A nanobody against a helical face of a HEPN domain

The nanobody in this study covers a surface built from helices near the two ends of its target's chain. The target is a HEPN domain-containing protein from the Bacteroidota/Chlorobiota group, and the sequence may represent just one domain. All structures here are computed, and each verdict on binding comes from assessing those models, not from measurement.

Target sequence: MNEQTRMDYIKYRFEKAYESLNDAKLLAQNKRWNSCVNRLYYAAFYSVIALLLTDNYDGLTHDGTRSQFNLKYIKDGKIDKEFGKLYSKLFDWRQKGDYGDLFDFTEEQVSPLINPTEKLLIEIQKRIIISTEE

Starting nanobody: EVQLVESGGGLVQPGGSLRLSCAASGRTFFMYSMGWFRQAPGKGRELVASISAYIGDTYYPDSVEGRFTISRDNAKRMVYLQMNSLRAEDTAVYYCAATLLIGSEDEYDYWGQGTQVTVSS

Modelled complex:
Amino acid sequence: MNEQTRMDYIKYRFEKAYESLNDAKLLAQNKRWNSCVNRLYYAAFYSVIALLLTDNYDGLTHDGTRSQFNLKYIKDGKIDKEFGKLYSKLFDWRQKGDYGDLFDFTEEQVSPLINPTEKLLIEIQKRIIISTEE
Amino acid sequence: EVQLVESGGGLVQPGGSLRLSCAASGRTFFMYSMGWFRQAPGKGRELVASISAYIGDTYYPDSVEGRFTISRDNAKRMVYLQMNSLRAEDTAVYYCAATLLIGSEDEYDYWGQGTQVTVSS
């Protein structure tokens, strides 16, 4: 994959990440907490996919993405461990919201995740900038 | 880090128009929310237009709404400010600025050198 094509994919994936984050904020304004969690997860997921493209990893599975993010960025401290914990929580809660019809998340559970998810996207942007502007 | 260079300032009569340009460095330009600020002598800087990263949402304060338009071209790494119906009170140094924060109007991390706009008869 040539460098311009990689940058186009990174751009596309981050566009999806920010769309998802904006959707999460709108859903939170309408008190749609299960849907909000879903969009927060996809914001994080798409941003991590974009980051991993800088490492020439183009896998799109949920498990593979989580594994590579933890291995390449969380384990050695390139990205703060609290963001790894956040990603794992969103990963798990997205599954509960998708498959647990009787499980409803509350404002108290979900609202505190919005700002940290935005901060995660910003940290990933900083990492992408480091990797591509050397 | 992104570097920003403004151009297009000058002298214009009241009611006239001017288009400012901001050239940005780097392949990661698309990641930045962009803003235009102005500072008149002896006054603080004020935001006059912003455009978000990715989705391109724009914001304008009441003082310029309907007269100023921000736009961006990610392929050319450019931000523009079209200023119409200019007034004497628009006289200021205009700065292009960038941030990674979504929706933040107040905390821009990267700044150009500025370009002078003077509106006088």

Residues are numbered sequentially along each chain, without an antibody numbering scheme. On the target, one helix presents Met7, Lys11, Phe14, Glu15 and Tyr18, and another presents Ile122, Gln125, Lys126 and Ile129, with Glu3 and Glu133 at one end of the site. Every substitution is made in the nanobody's current lead, initially the starting sequence.

The first design carries Y54N in CDR2, where the tyrosine lies against the target's Phe14, Glu15 and Tyr18 and hydrogen-bonds to Gln125. The substitution is predicted to destabilize the complex greatly. No reliable binding arrangement emerges, probably because asparagine, though able to form hydrogen bonds, lacks the ring and reach to span both helices.

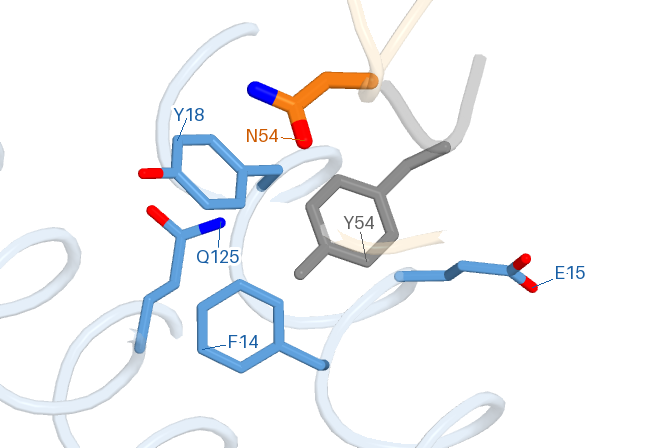
Y54N beside target Phe14, Glu15, Tyr18 and Gln125, with the old side chain gray, the new one orange and the target's residues blue. These views use one predicted model apiece and draw its polar contacts as dashes; the text goes by what most predictions agree on, which may be fewer bonds.

In CDR3, L100N replaces a leucine that rests on the target's Gln125, Lys126 and Ile129. This design is a much poorer predicted binder, and its placement is uncertain. An amide is presumably a bad substitute for hydrocarbon against an isoleucine and the aliphatic stems of its neighbours.

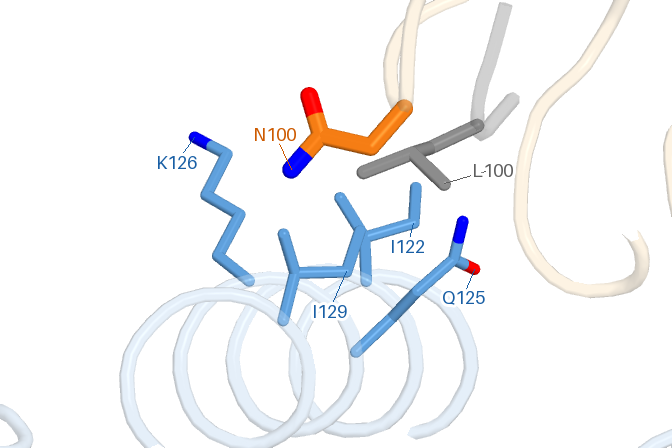
L100N with target Ile122, Gln125, Lys126 and Ile129.

Y32M alters a CDR1 tyrosine whose partner on the target is Ile129. The modelled interaction gets far weaker, with no dependable docking. That modest contact hardly explains so large a loss, and the tyrosine may also support the nanobody's loops.

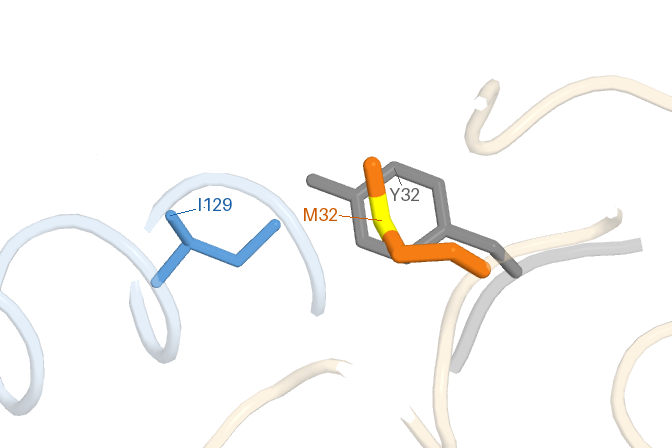
Y32M next to target Ile129.

Y54M puts a flexible, nonpolar chain in place of the ring that meets the target's Phe14, Glu15, Tyr18 and Gln125. It is expected to reduce affinity sharply, and the model cannot settle on a complex. Hydrophobicity alone seems insufficient here, since methionine offers neither a flat face nor a hydroxyl.

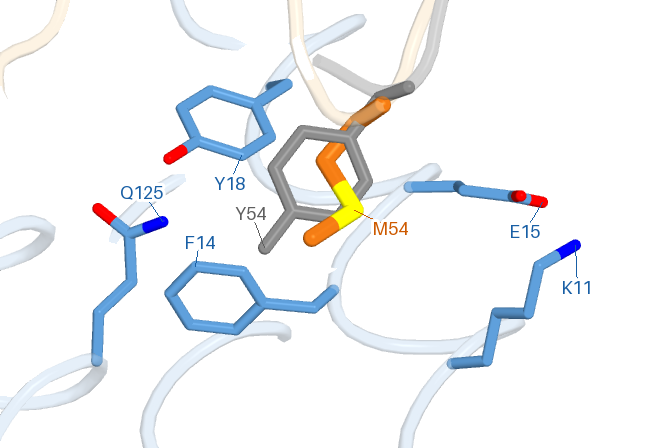
Y54M among target Lys11, Phe14, Glu15, Tyr18 and Gln125.

The next design combines Y54S, L100I and L101V. It changes the same tyrosine, the leucine on the target's Gln125, Lys126 and Ile129, and the adjacent leucine on Ile122. The combination is predicted to diminish binding and yields no trustworthy pose. Loss of the ring could be responsible, as could altered branching in CDR3, but the effects cannot be separated.

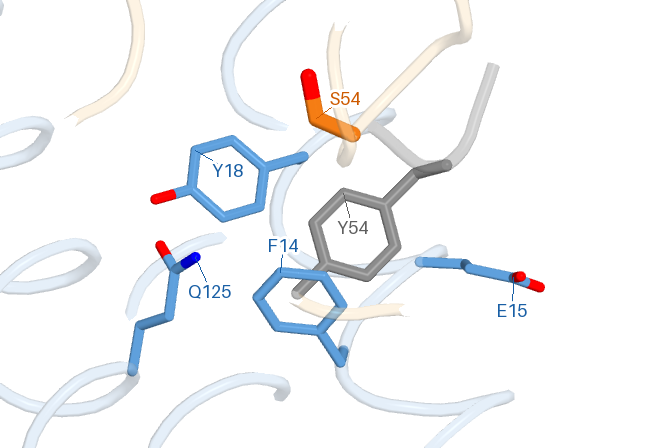
Y54S with target Phe14, Glu15, Tyr18 and Gln125.

L100F enlarges the side chain lying along the target's Gln125, Lys126 and Ile129. Predicted binding falls steeply, and the nanobody has no well-defined position. Taken with the asparagine result, this suggests that the site needs leucine's shape as well as its nonpolar character.

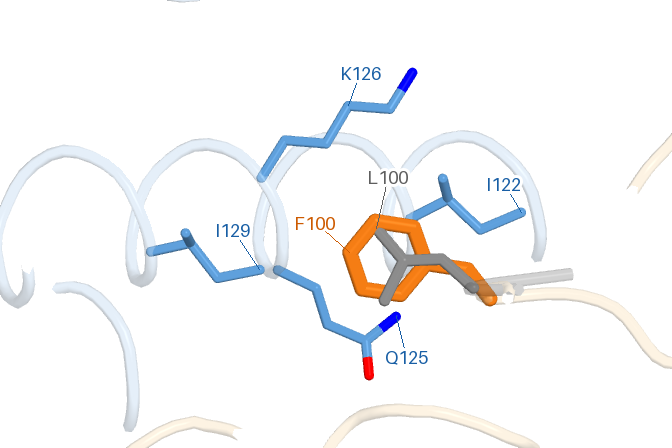
L100F near target Ile122, Gln125, Lys126 and Ile129.

G26Q adds a side chain in CDR1, where glycine only grazes the target's Glu133. This substitution is predicted to stabilize the complex, and the design becomes the current lead. Gln26 now lies against Glu133, plausibly extending the edge of the interface without bringing a like charge to the glutamate.

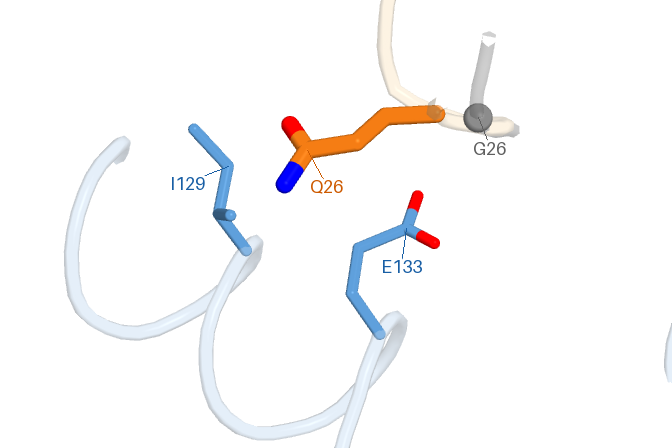
G26Q beside target Ile129 and Glu133.

R27N, Y54L and I55Y are then introduced together. The nanobody's Arg27 forms a salt bridge with target Glu3 and hydrogen bonds involving Thr132 and Glu133, while Tyr54 bridges the helices and Ile55 leans on target Tyr18. The result is a far poorer predicted binder, without a credible docked structure. Losing the charge pair or the Tyr54 ring might account for it, though no single cause is isolated.

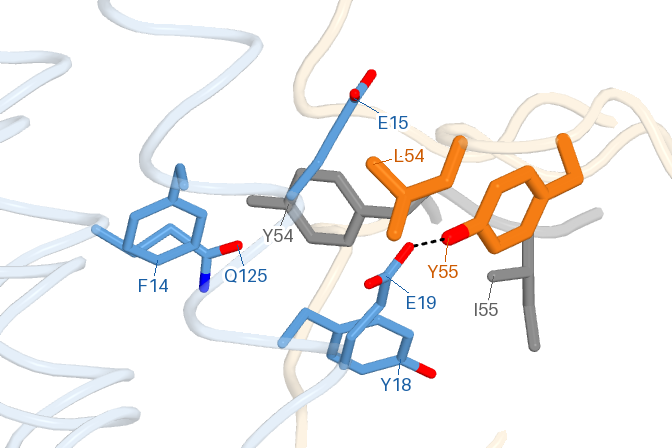
Y54L and I55Y with target Phe14, Glu15, Tyr18, Glu19 and Gln125.

Another design brings together T28P, L100F and I102L. In the current lead, Thr28 touches the target's Ile129 and Thr132 and hydrogen-bonds to Glu133, Leu100 contacts Gln125 and Ile129, and Ile102 meets Tyr18. Affinity is expected to drop greatly, and the binding mode is unresolved. Proline removes both a hydroxyl and a backbone NH, but L100F has already fared badly alone, so little can be concluded about the other two.

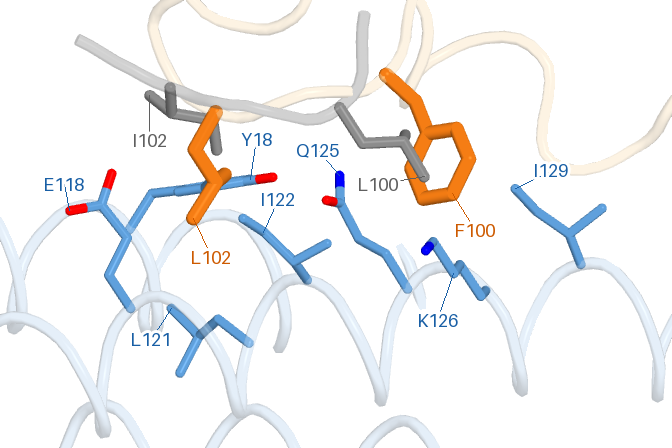
L100F and I102L with target Tyr18, Glu118, Leu121, Ile122, Gln125, Lys126 and Ile129.

I55D places a carboxylate in CDR2, where isoleucine rests on the target's Tyr18. The modelled interaction gets weaker. Asp55 finds no consistent partner, and the nanobody's Leu101 also loses its contact with target Ile122. In this setting, aspartate appears to give up nonpolar packing and gain nothing in return.

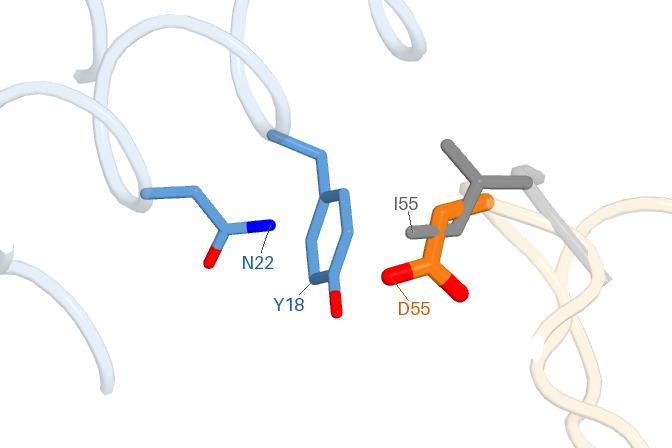
I55D near target Tyr18 and Asn22.

L101S shortens the CDR3 side chain that contacts the target's Ile122. It is predicted to boost binding, so this design, which retains Gln26, is the new current lead. Ser101 scarcely reaches Ile122, and the contacts do not explain the gain. A smaller residue may let the loop sit more comfortably.

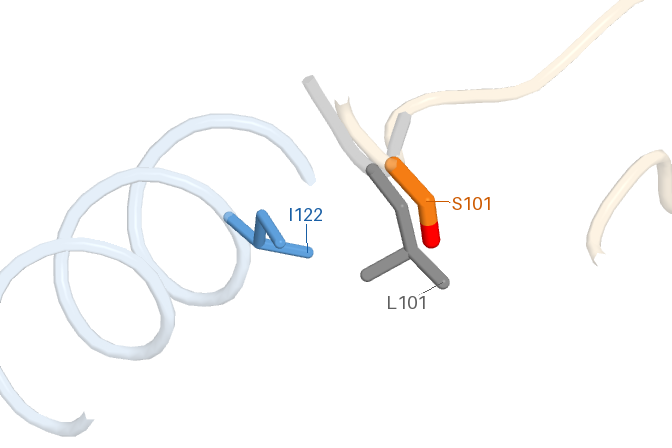
L101S beside target Ile122.

Y32M, Y54H and L100G together replace the tyrosine on the target's Ile129, the tyrosine spanning Phe14, Glu15, Tyr18 and Gln125, and the leucine on Gln125, Lys126 and Ile129. They are predicted to destabilize the complex severely, leaving its geometry in doubt. Y32M could suffice, given its earlier result, and the smaller ring and missing leucine probably remove further packing.

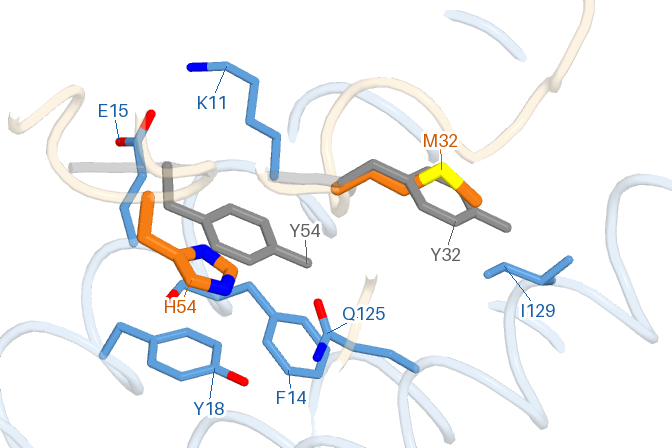
Y54H and Y32M, laid onto the earlier design's pose, with target Lys11, Phe14, Glu15, Tyr18, Gln125 and Ile129.

I55D is next combined with I102F and G103D. Beforehand, Ile55 touches the target's Tyr18 and Glu19, Ile102 touches Tyr18, and Gly103 has no regular partner. This design is a better predicted binder and takes over as the current lead, keeping Gln26 and Ser101. Phe102 reaches across both target helices, contacting Phe14, Tyr18, Leu21, Glu118, Leu121, Ile122 and Gln125. Asp55 now lies against Tyr18 and hydrogen-bonds to it, while Asp103 makes no lasting contact. The Leu100 backbone gains a hydrogen bond to target Gln125, and Tyr54 stops packing against that residue but keeps its hydrogen bond. Filling a largely hydrophobic groove with phenylalanine is the likeliest benefit, especially as I55D alone was unfavorable in the earlier lead, but no design tests I102F by itself.

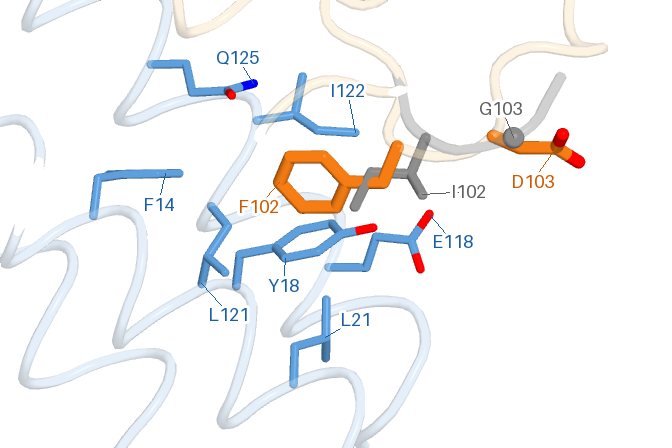
I102F and G103D with target Phe14, Tyr18, Leu21, Glu118, Leu121, Ile122 and Gln125.

R27Y, F30W and L100T change the arginine paired with the target's Glu3, the phenylalanine on Met7 and Lys11, and the leucine on Gln125 and Ile129. The set is expected to reduce affinity substantially, and no convincing complex is found. A lost salt bridge, crowding by tryptophan and threonine's shorter reach are all possible causes.

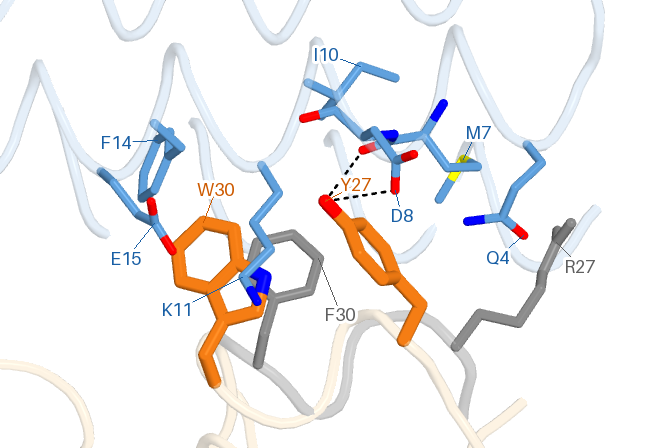
R27Y and F30W with target Gln4, Met7, Asp8, Ile10, Lys11, Phe14 and Glu15.

A further design carries Y32F, Y54S and L100Y. These affect the two residues flanking the target's Ile129 and the tyrosine that meets Phe14, Glu15, Tyr18 and Gln125. The modelled interaction becomes much weaker, and the nanobody cannot be placed with confidence. A missing ring at position 54 and an added one at 100 echo earlier losses, so the value of the Tyr32 hydroxyl remains unknown.

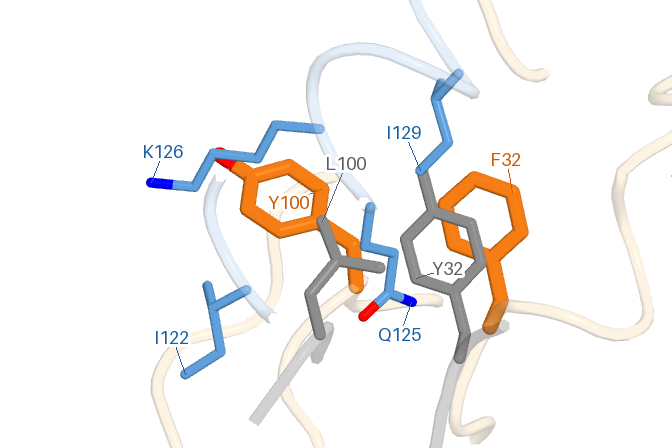
L100Y and Y32F near target Ile122, Gln125, Lys126 and Ile129.

The best design overall carries G26Q, I55D, L101S, I102F and G103D. It is a far better predicted binder than the starting nanobody, and its interface is modelled with confidence.

Final nanobody: EVQLVESGGGLVQPGGSLRLSCAASQRTFFMYSMGWFRQAPGKGRELVASISAYDGDTYYPDSVEGRFTISRDNAKRMVYLQMNSLRAEDTAVYYCAATLSFDSEDEYDYWGQGTQVTVSS

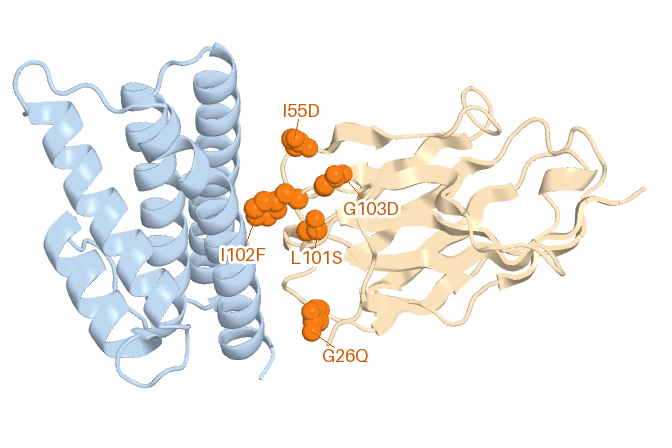
The whole final complex, with the target pale blue, the nanobody pale orange and the side chains that differ from the start as orange spheres.

For this target, the predictions favor keeping the nanobody's Tyr54 across the two helices, Leu100 against target Gln125 and Ile129, and Tyr32 on Ile129. Every design that replaces one of these is a poorer predicted binder. In CDR1, the models retain Arg27 paired with target Glu3, Thr28 bonded to Glu133, and nonpolar Phe30 and Met31 along the helices, although none of these is tested alone. They also favor glutamine at position 26, a small serine at 101 and, as part of a combination, phenylalanine at 102 in the groove between target Tyr18 and Ile122. Asp55 appears acceptable only in that combination, and Asp103 has no evident role at the interface. The changes to avoid are removing the tyrosine ring at 54, using methionine at 32, and putting a polar or aromatic side chain at 100.